Designing a minibinder for a STAS domain-containing protein

A tyrosine, with an aromatic ring for nonpolar contact and a hydroxyl for hydrogen bonding, stands out among the leucines of a largely helical site on the target, a STAS domain-containing protein from Pseudomonadota. The binder is an 87-residue miniprotein that meets this site mainly with its beta strands. All structures and binding effects here are computed rather than measured, and they may be mistaken.

Target sequence: MLVLPSKLTHDEAPACMRMLQQGLTGQADTSTVVDASALAQFDSSALAVLLECRRESSALGRGFAVKGLSPRLRELAALYGIAGLLPAAP

Starting binder sequence: MKRYTVVVHELDDEGIPDVLSKVSFDTLDEVLEYAREAYEKYKNSGKGVGIFIVDFETGRAMVVKFKNGDISLEEIVKKIKETFESN

Predicted structure:
């Protein structure tokens, strides 16, 4: 399971993406789950990071889901037209 | 459905985006033209502005951010091309 930091804005996005990419290569799971429950401070870069993580998971043949996505960030994803790409973890 | 969605947004004091526009296009050339228009329109707005782009065919997404000309249009165009022209 990959864990998002408490702050993920434009300034943190490149480092966060590199951390997630390293986590993906270190796991041999059939499904990627990103835990967003600690994420408190964000902008649209958080959505971009999640989508890139989804794309990389798909390239590895893995499923993708997000745990603990805040209602506000879920609303933003819907407004941006991408909520269907960020399914909730079972 | 259009291949690309482009969202232009301001960054408020709490970092939560306010959407200024959301438009969809089939081609990267249209995306680039829209990004140029957004840059020219908002480069001197006094608030930070972000351009969020998603390519639904490849799953690639990115954000470029600018405030008061702190990044040039040429660099914004370069970043967009680097993200969406490489496969």
């Amino acid at each position: 399971m990959l864990v998002l930091p408490s702050k993920l804005t434009h300034d943190e996005a490149p480092a966060c993406m590199r951390m997630l990419q390293q986590g993906l290569t270190g796991q041999a799971d059939t499904s990627t789950v990103v835990d967003a429950s600690a994420l408190a401070q964000f902008d649209s870069s958080a959505l971009a990071v999640l989508l890139e993580c989804r794309r990389e998971s798909s390239a590895l043949g893995r499923g993708f889901a997000v745990k603990g996505l805040s209602p506000r960030l879920r609303e933003l994803a819907a407004l941006y037209g991408i909520a269907g790409l960020l399914p909730a973890a079972p | 459905m259009k291949r690309y969605t482009v969202v232009v947004h301001e960054l408020d004091d709490e970092g939560i985006p306010d959407v200024l526009s959301k438009v969809s296009f089939d081609t990267l050339d249209e995306v680039l033209e829209y990004a140029r228009e957004a840059y020219e329109k908002y480069k001197n707005s006094g608030k930070g502005v972000g351009i969020f782009i998603v390519d639904f065919e490849t799953g690639r997404a990115m954000v470029v951010k600018f405030k008061n000309g702190d990044i040039s249009l040429e660099e914004i165009v370069k970043k967009i091309k680097e993200t969406f022209e490489s496969n």

Each design makes one mutation in the best design so far and is compared with it.

Design 1 puts arginine in place of the binder's Lys65, which sits on strand 4 and rests against the target's His10. Does this do anything to predicted binding at all?

Result: Yes, it is predicted to strengthen it, and the mutation is kept. Arg65 also rests against His10. Its broad, flat charged group may suit the histidine ring, but the unchanged contact does not explain the gain.

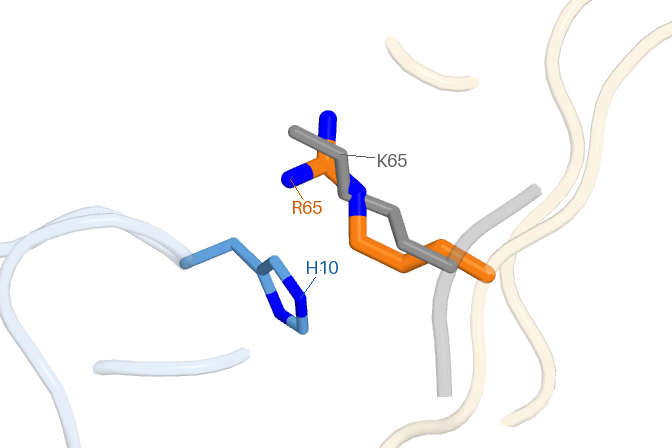
Arginine (orange) in place of Lys65 (gray), with the target's His10 (blue). Throughout, dashed lines are the polar contacts of just the one model drawn; the text follows the consensus of the predictions, so the two can differ.

Design 2 puts threonine in place of Gly59, on binder strand 4, which only grazes the target's Leu51, Glu52 and Arg55. Which word fits the predicted binding: stronger or weaker?

Result: Much weaker in the prediction, so glycine stays. Thr59 brushes the target's Leu51, Arg54 and Arg55. Binder Val54 and Phe56 gain contact with target Ile82 and Gly81 respectively, but binder His9 loses its hydrogen bond to target Ser44, and binder Phe52 leaves target Leu47 and Ala48. The branched side chain may shift how the sheet sits.

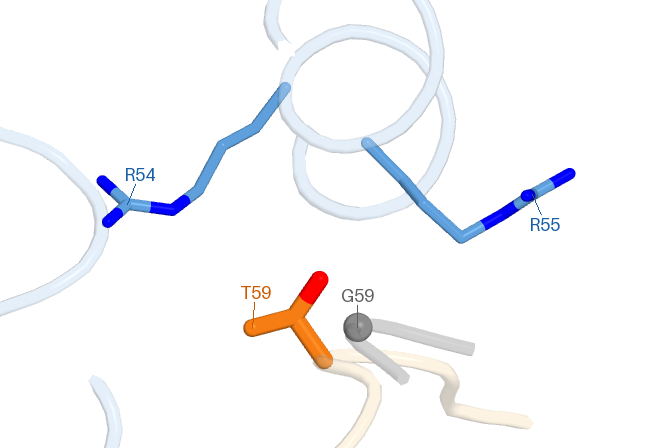
Threonine in place of Gly59, with the target's Arg54 and Arg55.

Design 3 puts aspartate in place of His9, on binder strand 1. The histidine touches the target's Ser44 and Tyr80 and hydrogen-bonds to the serine. Which direction does the computed affinity move?

Result: Sharply upward, as computed, and Asp9 is carried forward. It hydrogen-bonds to both Ser44 and Tyr80 while still touching the tyrosine. Contacts also form from binder Pro17 to target Asp43, binder Val19 to target Tyr80, and binder Val54 to target Ile82. A carboxylate is a good acceptor for hydroxyl groups, and this short one probably lets the sheet settle closer.

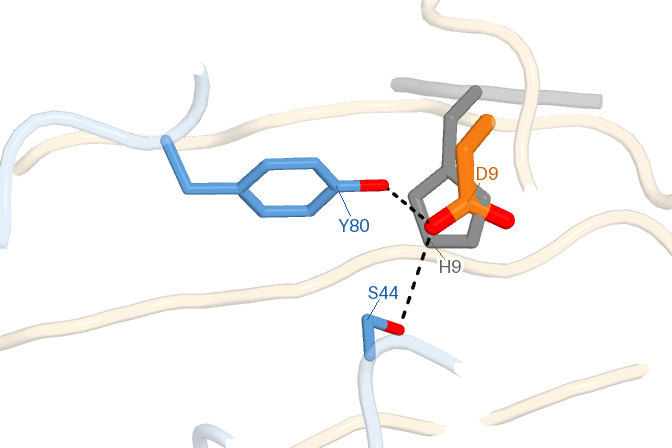
Aspartate in place of His9, with the target's Ser44 and Tyr80.

Design 4 puts threonine in place of Gly59 in the binder that now carries Asp9. The glycine still skims the target's Leu51, Glu52 and Arg55. What is the expected binding outcome?

Result: Diminished binding is expected, and the mutation is dropped. Thr59 makes only glancing contact with Leu51 and Arg55, and the rest of the interface holds. The contacts say little about the cause; glycine may allow a backbone shape that threonine resists.

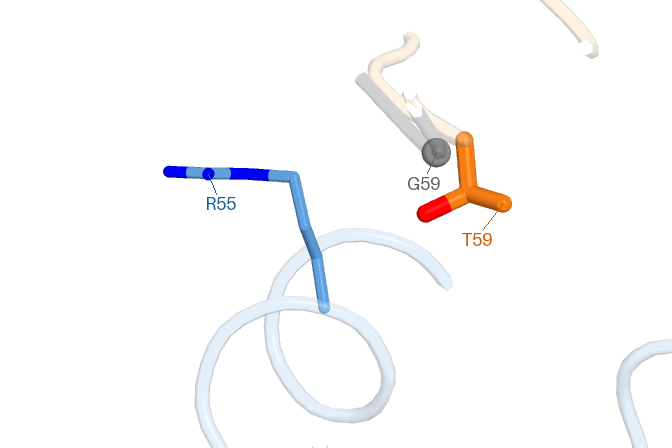
Threonine in place of Gly59, with the target's Arg55.

Design 5 puts tyrosine in place of Ile16, a residue on binder strand 2 with no lasting contact with the target. At a best estimate, does this strengthen, weaken or preserve binding?

Result: It strengthens it, by this prediction, and Tyr16 joins Asp9 and Arg65 in the best design so far. The tyrosine lies against the target's Phe42, Arg72 and Leu76 and hydrogen-bonds to the backbone of Arg72. Its longer aromatic side chain appears to cover surface that isoleucine does not reach.

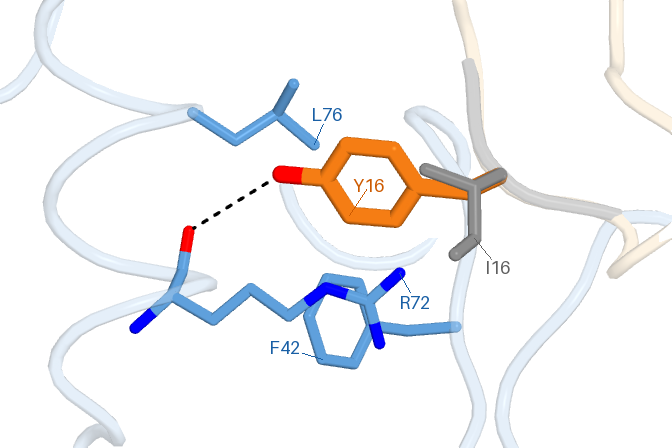
Tyrosine in place of Ile16, with the target's Phe42, Arg72 and Leu76.

Design 6 puts arginine in place of Lys22, on binder strand 2, which hydrogen-bonds to the backbone of the target's Leu79. Does this affect modelled binding at all?

Result: Not really; it is predicted to be neutral, and lysine stays. Arg22 bonds to the backbones of target Ala78 and Leu79 and touches Tyr80. However, binder Tyr16 loses its bond to target Arg72 and its contact with Leu76, and binder Val19 parts from Leu79. The gains and losses plausibly cancel.

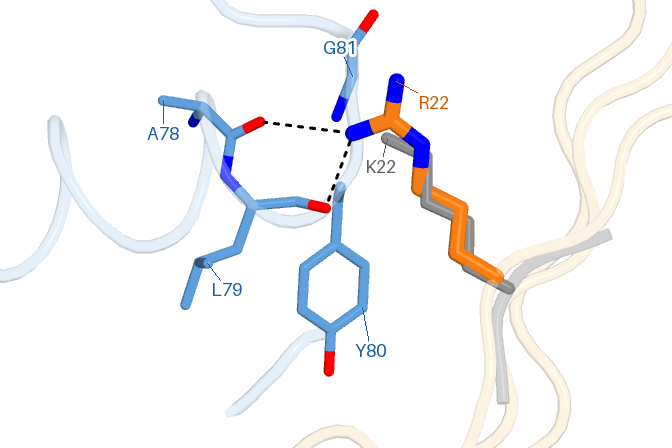
Arginine in place of Lys22, with the target's Ala78, Leu79, Tyr80 and Gly81.

Design 7 puts threonine in place of Gly59, this time with Tyr16 in the binder. The glycine lies just within reach of the target's Leu51, Glu52 and Arg55. Is predicted binding stronger or weaker?

Result: Weaker, as predicted, so Gly59 remains. Thr59 grazes Leu51 and Arg55, while binder Tyr16 loses its bond to target Arg72 and binder Arg60 no longer presses against target Glu52. A setback in three backgrounds suggests that this position needs glycine's small size or flexibility.

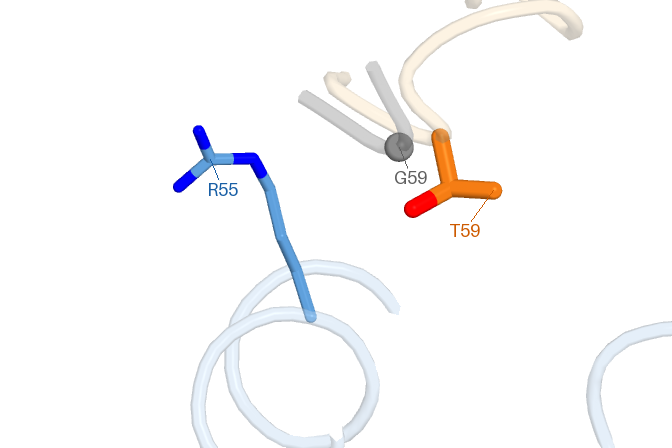
Threonine in place of Gly59, with the target's Arg55.

Design 8 puts glutamine in place of Ala61, on binder strand 4. The alanine touches the target's Leu51, and its backbone hydrogen-bonds to the target's Glu52. Which way does the computed affinity move?

Result: Steeply downward in the model, and alanine is retained. Gln61 contacts the target's Ala48, Leu51 and Glu52, bonding to Glu52 and the Ala48 backbone. Yet binder Val54 leaves Leu51, and binder Tyr16 loses its bond to target Arg72 and its contact with Leu76. The longer side chain probably props the surfaces apart despite its own new contacts.

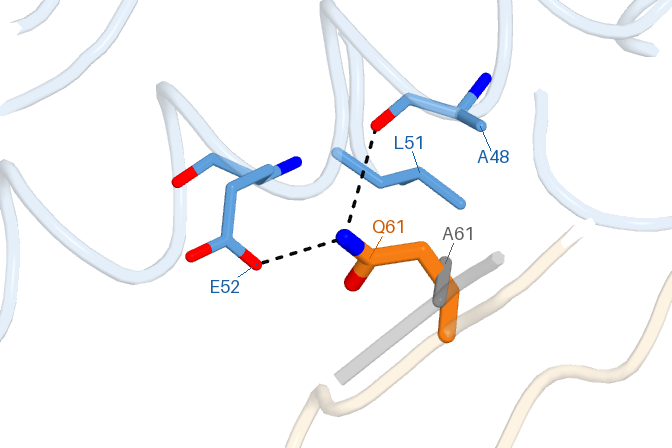
Glutamine in place of Ala61, with the target's Ala48, Leu51 and Glu52.

Design 9 puts glutamate in place of Phe56, a binder loop residue nestled against the target's Ile82 and Leu85. What is expected to happen to binding?

Result: Binding is expected to diminish, and the mutation is set aside. Glu56 finds no stable partner, binder Val54 loses Ile82, and binder Tyr16 loses its bond to target Arg72. A charged group is likely a poor substitute for a ring on this hydrophobic patch.

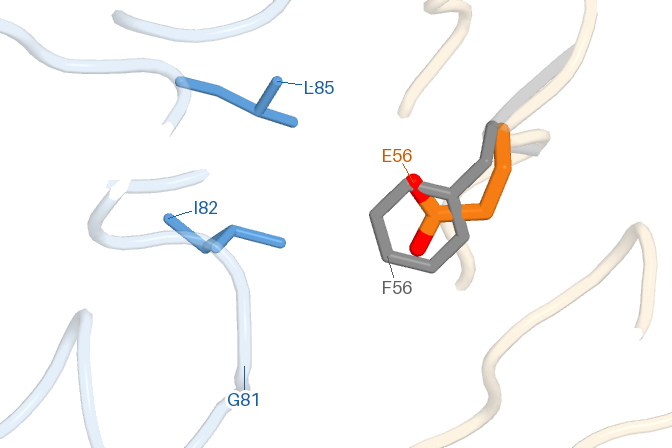
Glutamate in place of Phe56, with the target's Gly81, Ile82 and Leu85.

Design 10 puts glutamine in place of Glu10, on binder strand 1, which has no regular partner on the target. Would you estimate that this strengthens, weakens or preserves binding?

Result: It preserves it, by this prediction, and the best design so far is unchanged. Gln10 does not engage the target either, so the charge here seems to matter little, even beside the binder's Asp9.

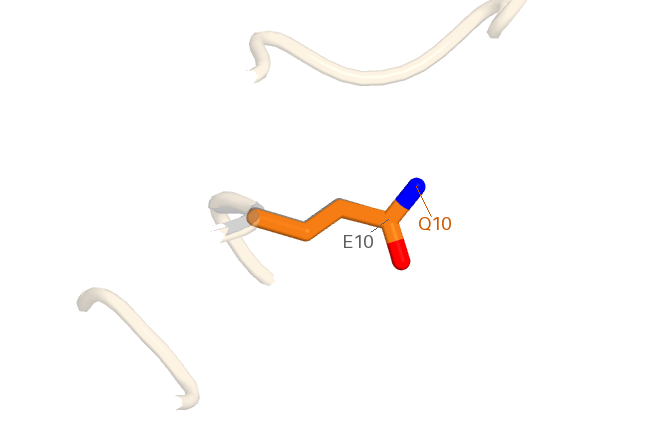
Glutamine in place of Glu10, with no target residue near enough to draw.

Design 11 puts glutamine in place of Phe56, the binder loop residue that covers the target's Ile82 and Leu85. Does predicted binding change at all?

Result: Yes, it is predicted to weaken greatly, and phenylalanine stays. Gln56 trades those contacts for a hydrogen bond to the backbone of target Gly81. Binder Tyr16 loses its bond to target Arg72, and binder Arg60 fits less closely against target Glu52. A polar bond apparently cannot repay the lost hydrophobic contact.

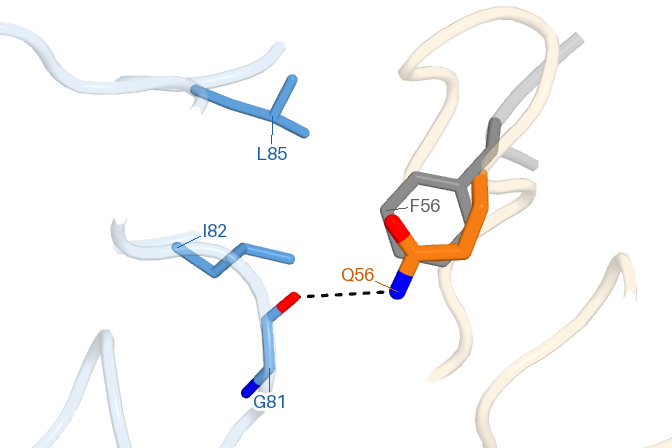
Glutamine in place of Phe56, with the target's Gly81, Ile82 and Leu85.

Design 12 puts tyrosine in place of Arg60, on binder strand 4. The arginine touches the target's Glu52 and Arg55, forming a salt bridge with the former while sitting near the positive charge of the latter. Stronger or weaker: which describes the modelled binding?

Result: Neither; it is modelled as about equal, and arginine stays. Tyr60 keeps only the contact with Arg55, and binder Tyr16 loses its bond to target Arg72. Relief from charge repulsion may offset the missing salt bridge.

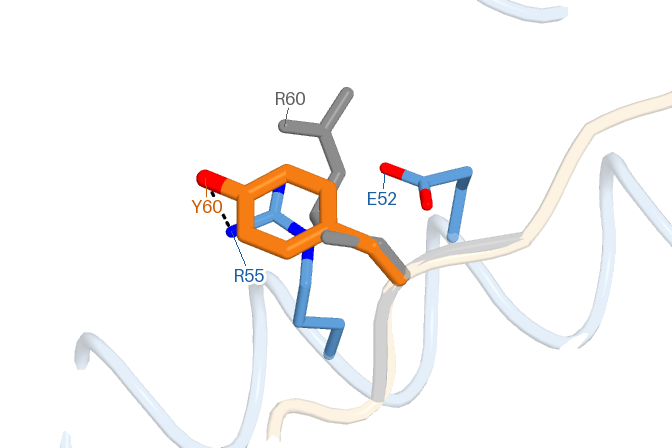
Tyrosine in place of Arg60, with the target's Glu52 and Arg55.

Design 13 puts valine in place of Phe56, whose ring reaches from the binder's loop to the target's Ile82 and Leu85. In which direction does predicted affinity go?

Result: Downward, by the prediction, so valine is not adopted. Val56 makes no consistent contact with the target, and binder Val54 loses target Leu51. Being nonpolar seems insufficient without reach: valine, like glutamate and glutamine, fails to meet Ile82 and Leu85.

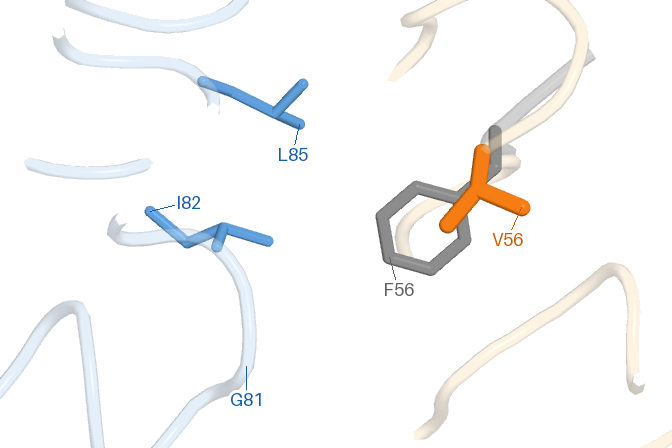
Valine in place of Phe56, with the target's Gly81, Ile82 and Leu85.

Design 14 puts valine in place of Phe52, on binder strand 3, which sits against the target's Leu47, Ala48 and Tyr80. What binding outcome is expected?

Result: Greatly diminished binding is expected, and Phe52 is retained. Val52 reaches only Tyr80. Binder Asp9 loses its bond to target Ser44 and its close fit against Tyr80, and binder Tyr16 leaves target Phe42. The smaller side chain probably leaves a hollow that unsettles the surrounding interface.

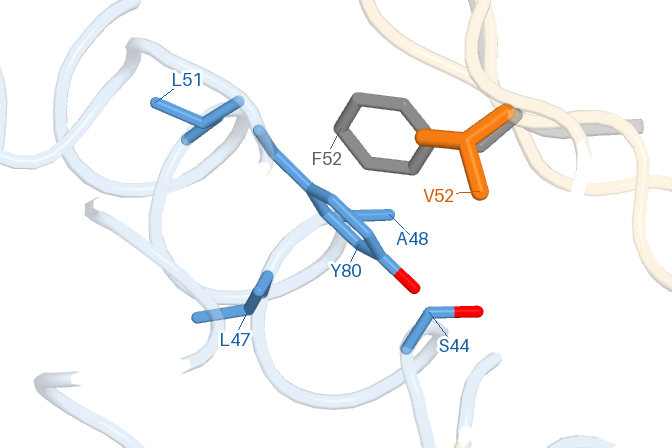
Valine in place of Phe52, with the target's Ser44, Leu47, Ala48, Leu51 and Tyr80.

Design 15 puts glutamate in place of Lys78, on binder helix 2, which has no sustained contact with the target. Is binding estimated to be strengthened, weakened or preserved?

Result: Preserved, by the computed estimate, and the mutation is not carried forward. Glu78 also stays off the target, which likely explains why reversing the charge has little effect, although binder Tyr16 loses its bond to target Arg72.

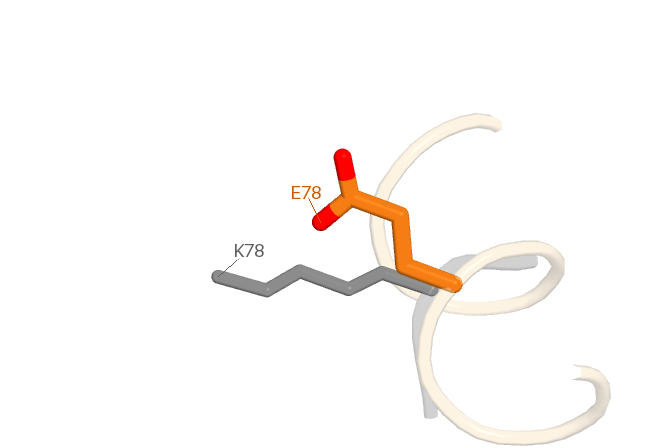
Glutamate in place of Lys78, with no target residue near enough to draw.

Design 16 puts tyrosine in place of Phe52, the ring on binder strand 3 that meets the target's Leu47, Ala48 and Tyr80. Does the added hydroxyl do anything to predicted binding?

Result: Yes, it is predicted to weaken it severely, and phenylalanine stays. Like valine, Tyr52 keeps Tyr80 but loses Leu47 and Ala48. This nonpolar spot probably offers the hydroxyl neither room nor a bonding partner, displacing the ring.

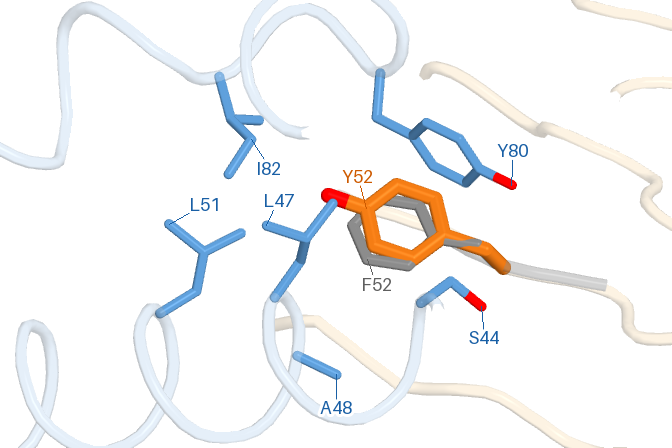
Tyrosine in place of Phe52, with the target's Ser44, Leu47, Ala48, Leu51, Tyr80 and Ile82.

Design 17 puts asparagine in place of Asp12, on binder strand 1, which does not reliably touch the target. Is computed binding stronger or weaker?

Result: Neither; it is computed to be about equal, so aspartate remains. Asn12 likewise has no lasting partner on the target, and removing a charge while keeping the shape presumably leaves the interface undisturbed.

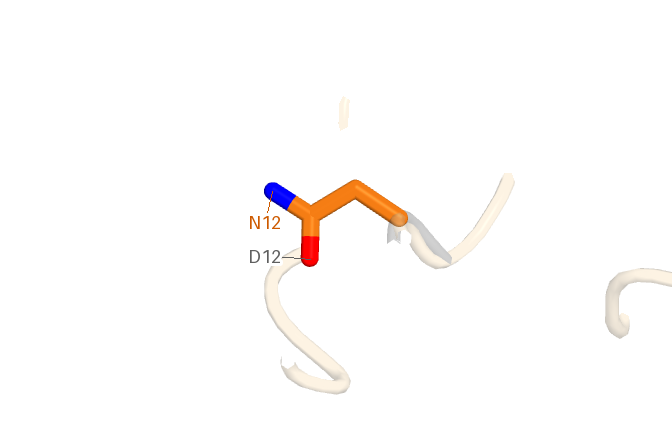
Asparagine in place of Asp12, with no target residue near enough to draw.

Design 18 puts phenylalanine in place of Lys22, the residue on binder strand 2 that hydrogen-bonds to the backbone of the target's Leu79. Which way does predicted affinity move?

Result: Far downward, as predicted, and lysine stays. The binder docks in a different arrangement, with Phe22 against the target's Leu51, Glu52 and Arg55. Unlike lysine or arginine, the ring cannot donate a hydrogen bond to the Leu79 backbone, which may contribute, though the rearrangement makes a single cause hard to assign.

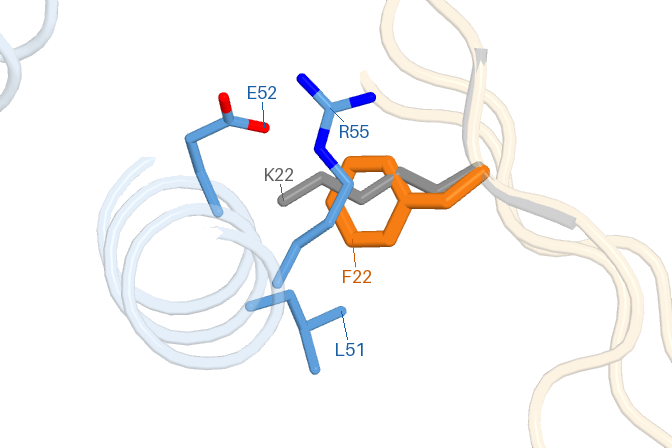
Phenylalanine in place of Lys22, with the old binder laid onto the new pose and the target's Leu51, Glu52 and Arg55 drawn.

The best design overall is design 5, with aspartate in place of His9, tyrosine in place of Ile16 and arginine in place of Lys65. It is predicted to bind far better than the starting binder, and its interface is modelled with confidence.

Final binder sequence: MKRYTVVVDELDDEGYPDVLSKVSFDTLDEVLEYAREAYEKYKNSGKGVGIFIVDFETGRAMVVRFKNGDISLEEIVKKIKETFESN

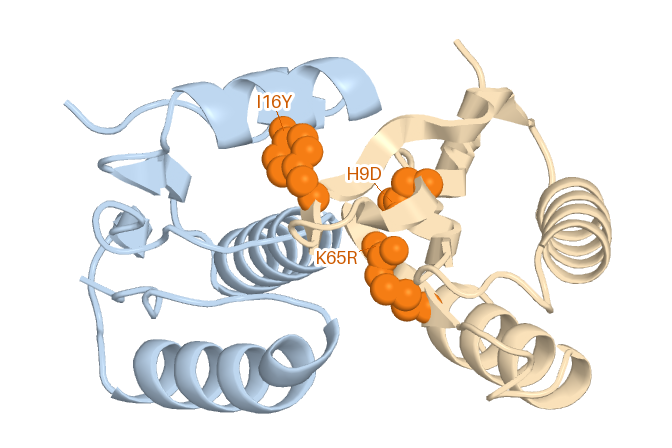
The whole final complex, with the target in pale blue, the binder in pale orange and the side chains that differ from the start as orange spheres.

For this target, the predictions favor a closely fitted hydrophobic center. The binder's Phe52 meets the target's Leu47, Ala48 and Tyr80, with binder Val7 and Val19 also against that tyrosine. Binder Val54 meets target Leu51 and Ile82, and binder Phe56 covers target Ile82 and Leu85. Phenylalanine is preferred over every substitute tried at 52 and 56, and a tyrosine at binder position 16 extends the interface to the target's Phe42, Arg72 and Leu76.

Around that center, they favor well-matched polar groups. Binder Asp9 bonds to the target's Ser44 and Tyr80, and lysine or arginine at binder position 22 bonds to the backbone of target Leu79. In the final model, binder Arg65 touches the target's His10, forms a salt bridge with its Asp43 and hydrogen-bonds to its Ser44.

The predictions argue against smaller or more polar side chains at binder positions 52 and 56, added bulk at Gly59 and Ala61, and phenylalanine at 22. Tyrosine at binder position 60 and the charge changes at 10, 12 and 78 are tolerated but bring no predicted gain.